Shaping a nanobody against a DUF6876 protein

The starting design is a 113-residue nanobody that rests its three binding loops, CDR1 to CDR3, on a DUF6876 domain-containing protein from Synergistales. Every structure and binding outcome here comes from computation, not measurement.

Target: METSDRIRSALACQIGTEHYWKVFPDDDAFKITDGVKMMAEMCEAFWLVADILACQHTQKAKRKALQTWTLTLNTKDKSADALLIGEDGNGRILAKLEIPYTDFPLPEGITLFLEDGVLLLPSEH

Starting nanobody: DVQLQASGGGSVQAGGSLRLSCVASQNISDFLTVGWYRQVPGSQRERVALIVFGFITYAGSVEGRFTISRDNAKNSIYLQMNNLKPEDSAVYYCRARNYRSYWGQGTQVTVSS

This is the structural model for those sequences.
Amino acid sequence: METSDRIRSALACQIGTEHYWKVFPDDDAFKITDGVKMMAEMCEAFWLVADILACQHTQKAKRKALQTWTLTLNTKDKSADALLIGEDGNGRILAKLEIPYTDFPLPEGITLFLEDGVLLLPSEH
Amino acid sequence: DVQLQASGGGSVQAGGSLRLSCVASQNISDFLTVGWYRQVPGSQRERVALIVFGFITYAGSVEGRFTISRDNAKNSIYLQMNNLKPEDSAVYYCRARNYRSYWGQGTQVTVSS
């Protein structure tokens, strides 16, 4: 079984979370689910979580309780390997980050939801 | 480039303890993820323990027995291994990562029954 197929199967099984994991020990404003933790472990992608967190300090992102974060891998004529876009619930752009290099293992990229400070997989929503 | 120097391996009887150390050539606080992996010949390298953000994660087989820590002032990462079992025998590698991984050279741990 290809590595990407194993990851897709594991992520599809994440339909809820038993634990919430604090990103900063002295700040509980931002947490991740079991599914996001597993995704970051399997994809070697804790940097993705960190980049989304870093964007939460902007005025646009800081004031939005519901956000969609999409990582898209570039396969042609690229200045960067990937693009990370954060949007609010109305499709407005909160942040747009170019990722110069990535070894992210899913060629289709990934979408994550941020809901009231909790980062989760769509399957856990 | 980042260089990691691992040490502290050795031979020990089951139930014993060892402490692994890994010294980095630059500030380990610059890395999002630091941790330890292990590998038995013929198998894939497996995660043992990671420090990332404000939490630590362990492989299920070592939880409760192993403790990862770091000392940013000494640019060092540690693995305290207690109640060692023969199945813990492996080459242990430290790793630091943001978007790319940097690996130490490994240190052998051998646990005899």
């Amino acid at each position: 079984m290809e590595t990407s197929d194993r990851i897709r199967s594991a992520l599809a099984c994440q339909i809820g979370t038993e634990h919430y994991w604090k990103v900063f020990p002295d700040d509980d404003a931002f947490k991740i689910t079991d599914g996001v933790k597993m995704m970051a472990e399997m994809c070697e992608a804790f940097w993705l979580v960190a980049d989304i967190l870093a964007c939460q300090h902007t005025q646009k992102a800081k004031r939005k309780a519901l956000q969609t974060w999409t990582l898209t891998l570039n396969t042609k004529d690229k200045s960067a390997d990937a693009l990370l876009i954060g949007e609010d619930g109305n499709g407005r752009i909160l942040a747009k980050l170019e990722i110069p290099y990535t070894d992210f293992p899913l060629p289709e990229g990934i979408t994550l939801f941020l809901e009231d400070g909790v980062l989760l997989l769509p399957s856990e929503h | 480039d980042v260089q990691l120097q691992a040490s502290g391996g050795g031979s020990v009887q089951a139930g014993g303890s060892l402490r692994l150390s890994c010294v980095a050539s630059q500030n380990i606080s610059d890395f999002l993820t630091v941790g330890w992996y292990r590998q038995v010949p013929g198998s894939q390298r497996e995660r043992v323990a990671l420090i990332v953000f404000g939490f630590i994660t362990y492989a299920g087989s070592v939880e409760g027995r192993f403790t990862i820590s770091r000392d940013n002032a000494k640019n060092s990462i540690y693995l305290q291994m207690n109640n060692l079992k023969p199945e813990d025998s492996a080459v242990y590698y430290c790793r630091a990562r943001n978007y790319r991984s940097y690996w130490g050279q490994g240190t052998q741990v051998t646990v005899s029954s």

Numbering runs sequentially along each chain, not by an antibody scheme. The binder's Leu32, Val52, Phe53 and Phe55 gather around Phe46 on a target helix, while its Gly54 pairs with the backbone of target Val23. In CDR3, Arg95 and Arg97 meet the target's acidic Glu44 and Asp103, and Tyr99 lies against target Trp47.

Round 1 combines T33Y and R97K. Binder Thr33 grazes target Phe46, while Arg97 hydrogen-bonds to the backbone of target Glu44 and forms a salt bridge with Asp103. What do an added ring and a different positive group do?

Prediction: The variant ranks far worse. Lys97 keeps the arginine's contacts and Tyr33 leans on target Glu44, but binder Gly54 loses its backbone bond. The ring may displace CDR2, though neither edit is isolated.

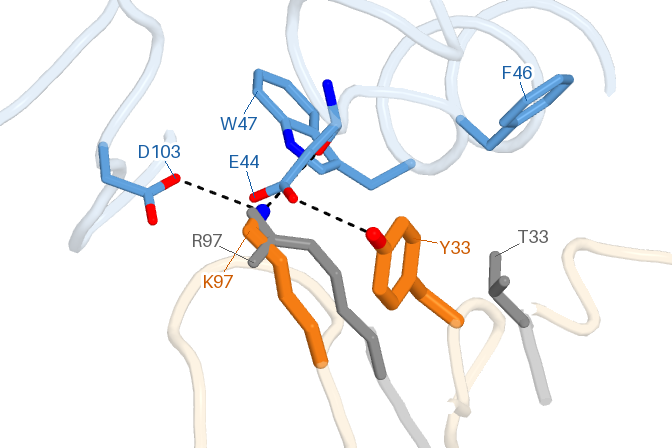
R97K and T33Y near target Glu44, Phe46 and Asp103, with old side chains gray, new ones orange and target residues blue. Here and below, any dashes link polar atoms that lie close in one sampled model; the discussion ignores those that don't recur across predictions.

Round 2 tries F53L and Y99N. Binder Phe53 touches target Val23, Phe46, Val49 and Ala50; Tyr99 touches target Trp47 and Ile99 and hydrogen-bonds to Asp51. How do smaller side chains fare?

Prediction: Predicted binding is much weaker, and no reliable pose emerges. Removing both rings probably sacrifices too much nonpolar contact.

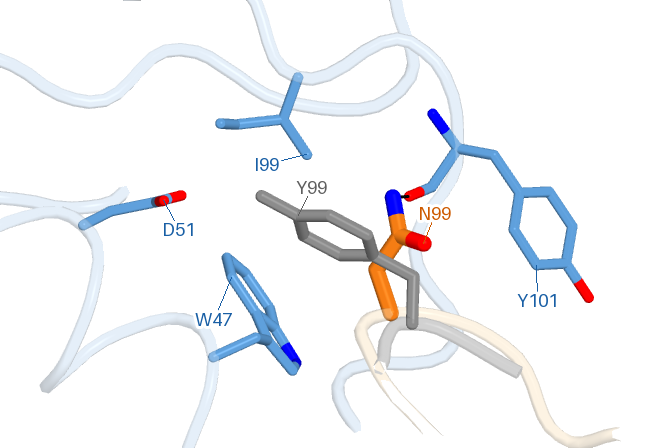
Y99N beside target Trp47, Asp51 and Ile99.

Round 3 pairs L50T with Y99R. Binder Leu50 only brushes target Phe46, and Tyr99 sits by target Trp47 and Asp51. What does a positive charge do near that acid?

Prediction: The pair is predicted to diminish binding greatly, leaving the nanobody's placement uncertain. Arginine may be a poor substitute for the ring, but L50T could also be responsible.

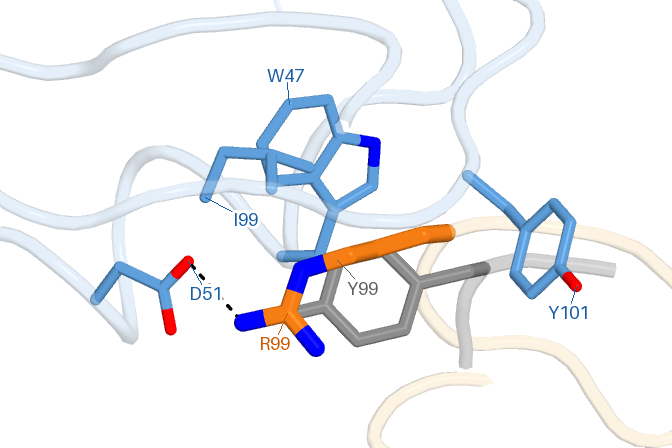
Y99R with target Trp47, Asp51 and Tyr101.

Round 4 makes L32V, shortening a binder side chain that touches target Phe46, Trp47 and Ala50. Does the length matter?

Prediction: Predicted affinity is about the same, so the start remains the working design. Val32 reaches only target Phe46, and binder Thr57 loses hydrogen bonds to target Lys37 and Glu41. Binder Tyr99 gains target Pro100 and Tyr101, which may compensate.

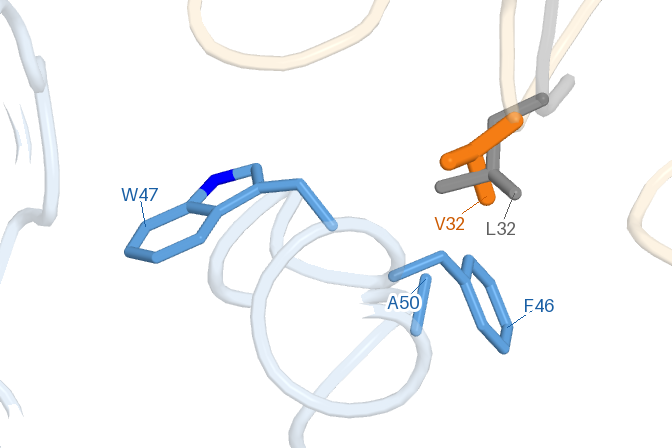
L32V next to target Phe46, Trp47 and Ala50.

Round 5 tests F53T, replacing the binder ring that lies among target Val23, Phe46, Val49 and Ala50. What happens with a small polar residue here?

Prediction: Predicted binding is stronger, and F53T enters the working design. Thr53 hydrogen-bonds to the backbone of target Val23 and touches Phe24, while binder Thr33 settles against target Phe46. Threonine's hydroxyl offers a bond that phenylalanine cannot, plausibly fastening CDR2 to this target loop.

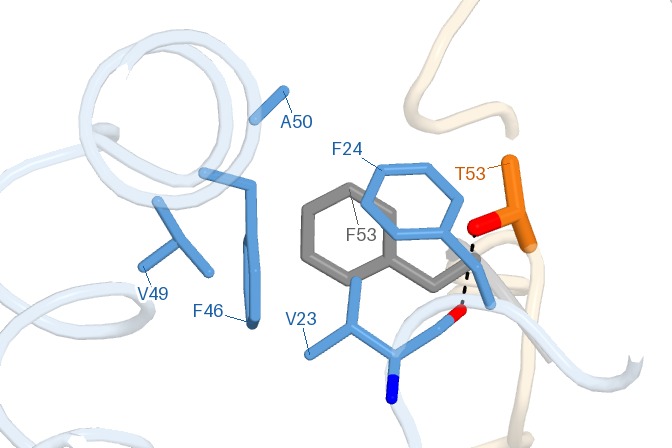
F53T among target Val23, Phe24, Phe46 and Ala50.

Round 6 applies T33Y alone, where binder Thr33 now contacts target Phe46. How does the extra bulk play out?

Prediction: It ranks worse and is set aside. Tyr33 hydrogen-bonds to the target backbone at Ala40, Glu44, Ala45 and Phe46. However, binder Gly54 loses its bond to target Val23, and Phe55 leaves target Trp21 and Lys37. The cost to CDR2 seems to outweigh the local gain.

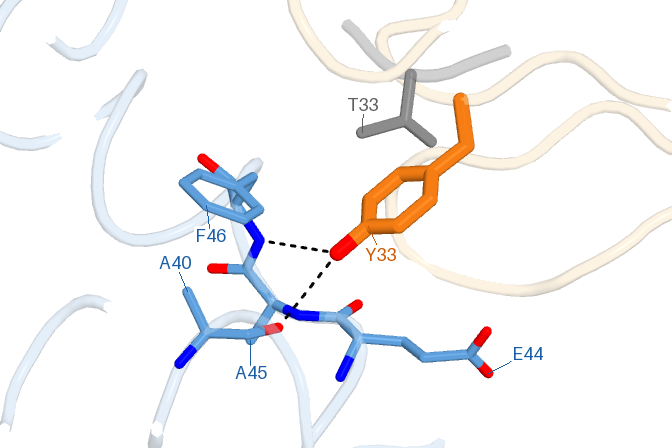
T33Y beside target Ala40, Glu44, Ala45 and Phe46.

Round 7 introduces G54E. Binder Gly54 holds target Val23 through a backbone-to-backbone hydrogen bond. What follows from giving it an acidic side chain?

Prediction: Predicted affinity is far lower. Glu54 lies against target Val23, Phe24 and Pro25 in place of the backbone bond. A long, charged group probably suits this nonpolar stretch poorly.

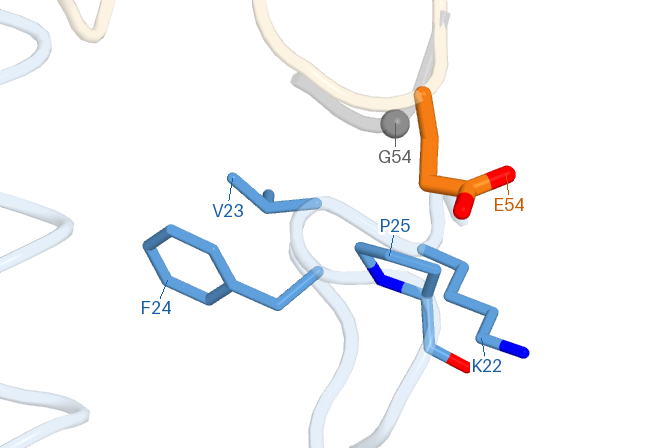
G54E along target Lys22, Val23, Phe24 and Pro25.

Round 8 brings N98Y to a binder position that hardly reaches target Trp47. What does another aromatic residue in CDR3 do?

Prediction: The ranking is essentially unchanged, and the edit is not kept. Tyr98 meets target Trp47 and hydrogen-bonds to Asp51. Losses elsewhere may offset this, including binder Thr53's contact with target Phe24 and Thr57's bond to target Glu41.

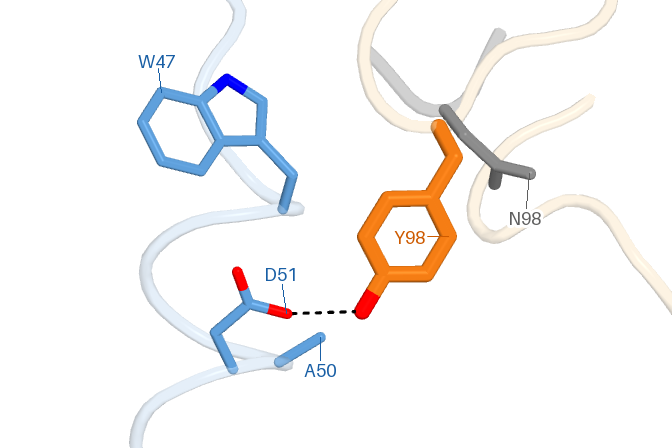
N98Y near target Trp47, Ala50 and Asp51.

Round 9 joins R97I and Y99E. Binder Arg97 engages target Glu44 and Asp103, and Tyr99 engages target Trp47, Asp51 and Ile99. How does a more negative CDR3 fare?

Prediction: These edits are predicted to weaken binding sharply, with no dependable pose. Removing a positive charge and adding a negative one likely works against this acidic surface.

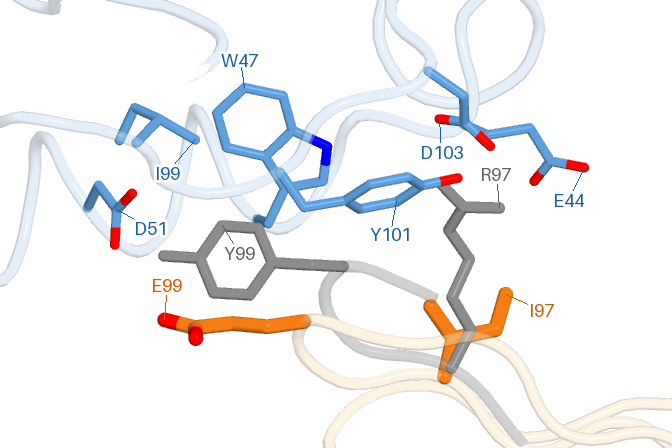
Y99E and R97I laid onto the earlier pose, near target Glu44, Trp47, Asp51 and Asp103.

Round 10 returns to L32V, now with Thr53 present and binder Leu32 touching target Phe24, Trp47 and Ala50. Does the setting change the answer?

Prediction: This time predicted affinity is lower, so leucine stays. Val32 touches target Phe46 and Ala50 but misses Phe24 and Trp47, perhaps because it is too short to reach them here.

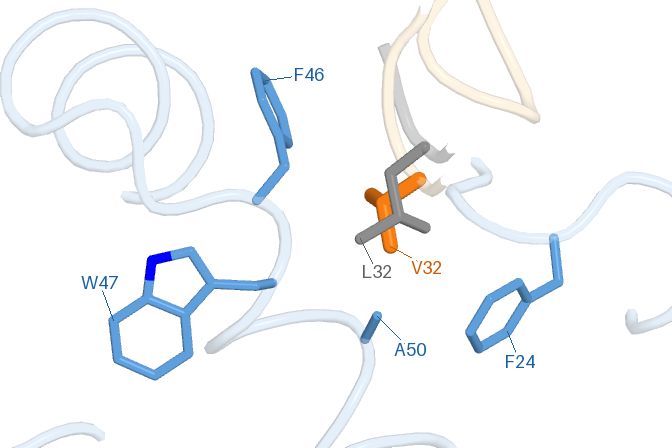
L32V among target Phe24, Phe46, Trp47 and Ala50.

Round 11 makes R97N alone. Binder Arg97 bonds to the backbone of target Glu44 and pairs with Asp103. What does a neutral polar residue do there?

Prediction: The design ranks far worse and cannot be placed reliably. This single edit suggests that arginine's charge, reach or both matter between the target's acids.

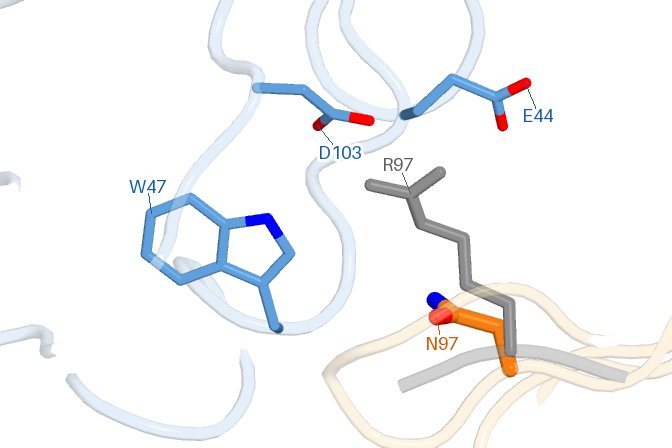
R97N overlaid on the earlier pose, with target Glu44, Trp47 and Asp103.

Round 12 combines V52I and F55D. Binder Val52 touches target Phe46, and Phe55 spans target Trp21, Val23, Lys37 and Phe46. What comes of a larger aliphatic group, plus an acid near that lysine?

Prediction: Predicted binding is far weaker. The pose shifts and binder Gly54 loses its backbone bond. Ile52 still touches target Phe46, whereas Asp55 finds no consistent partner, making the lost ring the likelier, though unproven, cause.

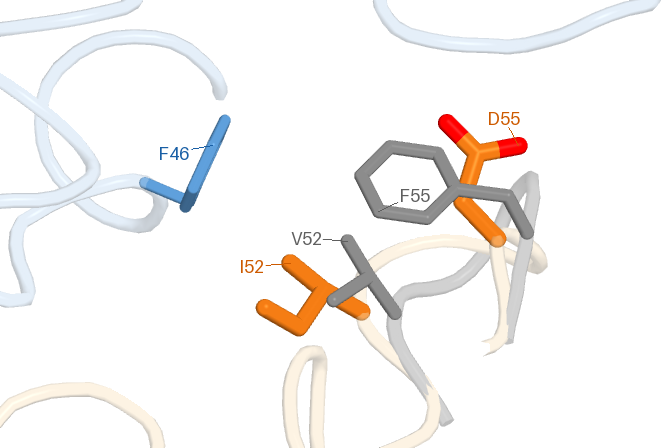
F55D and V52I by target Phe46, with the old binder laid onto the new pose.

Round 13 tries G54N with Y99T. Binder Gly54 bonds to target Val23, while Tyr99 contacts target Trp47, Asp51 and Ile99. How do compact polar residues serve at these sites?

Prediction: The variant ranks much worse, without a trustworthy pose. Either edit could loosen its loop's hold, and their effects cannot be separated.

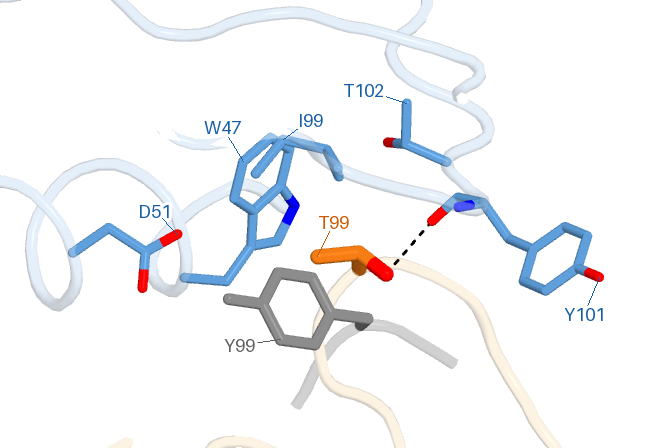
Y99T near target Trp47, Asp51 and Ile99.

Round 14 edits the same binder positions with G54T and Y99F. This adds a branched side chain beside target Val23 and keeps the ring at target Trp47, minus the hydroxyl that bonds to Asp51. What is the result?

Prediction: Predicted affinity is again far lower, and the pose is unresolved. Branching may strain the CDR2 backbone, the hydroxyl may matter, or both.

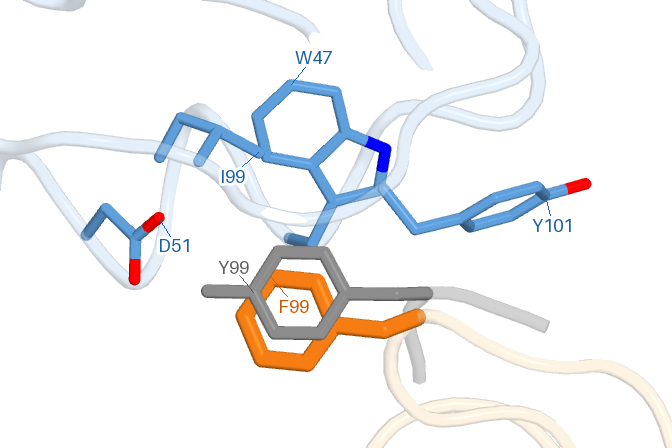
Y99F placed on the earlier pose, beside target Trp47, Asp51 and Ile99.

Round 15 pairs R97L with R100D. Binder Arg97 reaches target Glu44 and Asp103, and Arg100 rests on target Tyr101. What happens when both arginines go?

Prediction: The pair is predicted to diminish binding severely, and no convincing pose remains. As in rounds 9 and 11, losing positive charge near target acids is a plausible cause, though the share due to R100D is unknown.

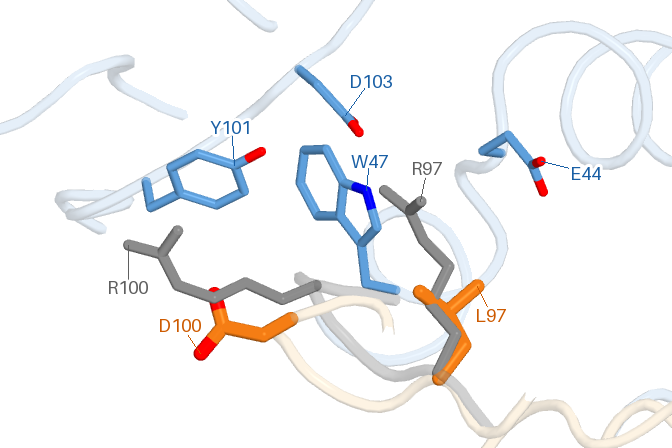
R97L and R100D laid onto the earlier pose, with target Glu44, Tyr101 and Asp103.

Round 16 combines L32V and N98Y. Binder Leu32 touches target Phe24, Trp47 and Ala50, while Asn98 skims that same tryptophan. How do the edits behave together?

Prediction: They are predicted to strengthen binding, and both join the working design. Val32 contacts target Phe46, Trp47 and Ala50, and Tyr98 lies on target Trp47 and hydrogen-bonds to Asp51. Neither edit helps alone in the same setting, so they appear to cooperate. Perhaps the smaller valine lets the new ring settle.

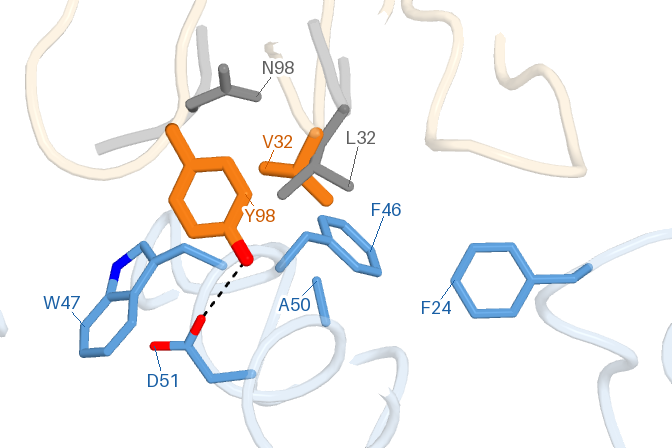
L32V and N98Y around target Phe46, Trp47, Ala50 and Asp51.

Round 17 revisits T33Y with Val32 and Tyr98 in place. Binder Thr33 still touches target Phe46. What does tyrosine do now?

Prediction: Predicted affinity is higher, and the edit is kept. Tyr33 hydrogen-bonds to the target backbone at Glu44, Ala45 and Phe46, and binder Phe55 regains target Trp21. Unlike in rounds 1 and 6, binder Gly54 keeps its backbone bond. The edits from round 16 apparently let the ring fit without disturbing CDR2.

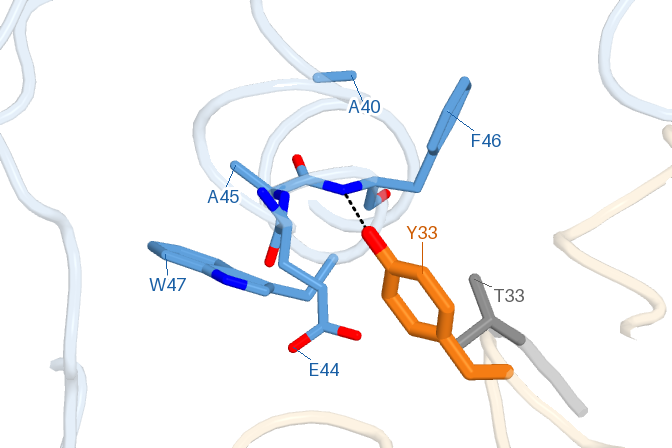
T33Y with target Glu44, Ala45, Phe46 and Trp47.

Round 18 tests G54S at the binder's backbone link to target Val23. What does a small hydroxyl side chain do?

Prediction: Predicted binding is about level, so glycine stays. Ser54 preserves the link and adds hydrogen bonds to the backbone of target Lys22 and Val23. Serine seems small enough to fit, but the contacts do not explain why the added bonds bring no gain.

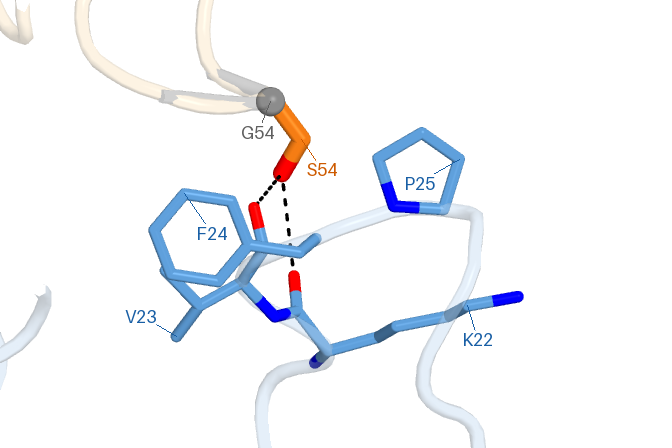
G54S beside target Lys22, Val23 and Phe24.

The best design overall comes from round 17 and carries L32V, T33Y, F53T and N98Y. It ranks far better than the start, with a confidently predicted interface.

Final nanobody: DVQLQASGGGSVQAGGSLRLSCVASQNISDFVYVGWYRQVPGSQRERVALIVTGFITYAGSVEGRFTISRDNAKNSIYLQMNNLKPEDSAVYYCRARYYRSYWGQGTQVTVSS

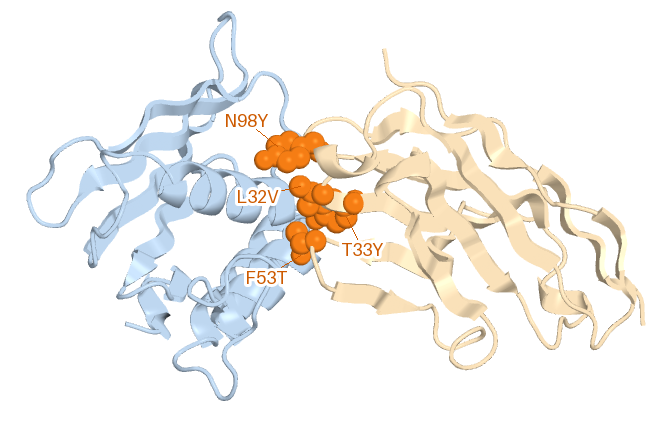
The whole final complex, with the target pale blue, the binder pale orange and side chains that differ from the start as orange spheres.

The predictions favor a binder that covers the target's Phe46 and Trp47 with nonpolar and aromatic side chains. Binder Val32, Tyr33, Val52 and Phe55 surround the phenylalanine, while Tyr98 and Tyr99 meet the tryptophan and hydrogen-bond to target Asp51. Binder Val32 and Tyr98 are favored as a pair, and Tyr33 only once they are present.

Along the target's Val23 loop, the predictions favor threonine at binder position 53 and glycine or serine at 54, preserving the backbone pairing. Opposite target Glu44 and Asp103, they favor a long, positive side chain at binder position 97, alongside the unedited Arg95. They disfavor glutamate at 54 and a neutral residue at 97. Every variant that replaces binder Phe55 or Tyr99 also ranks far worse, so both are prudent to keep, although neither is tested alone.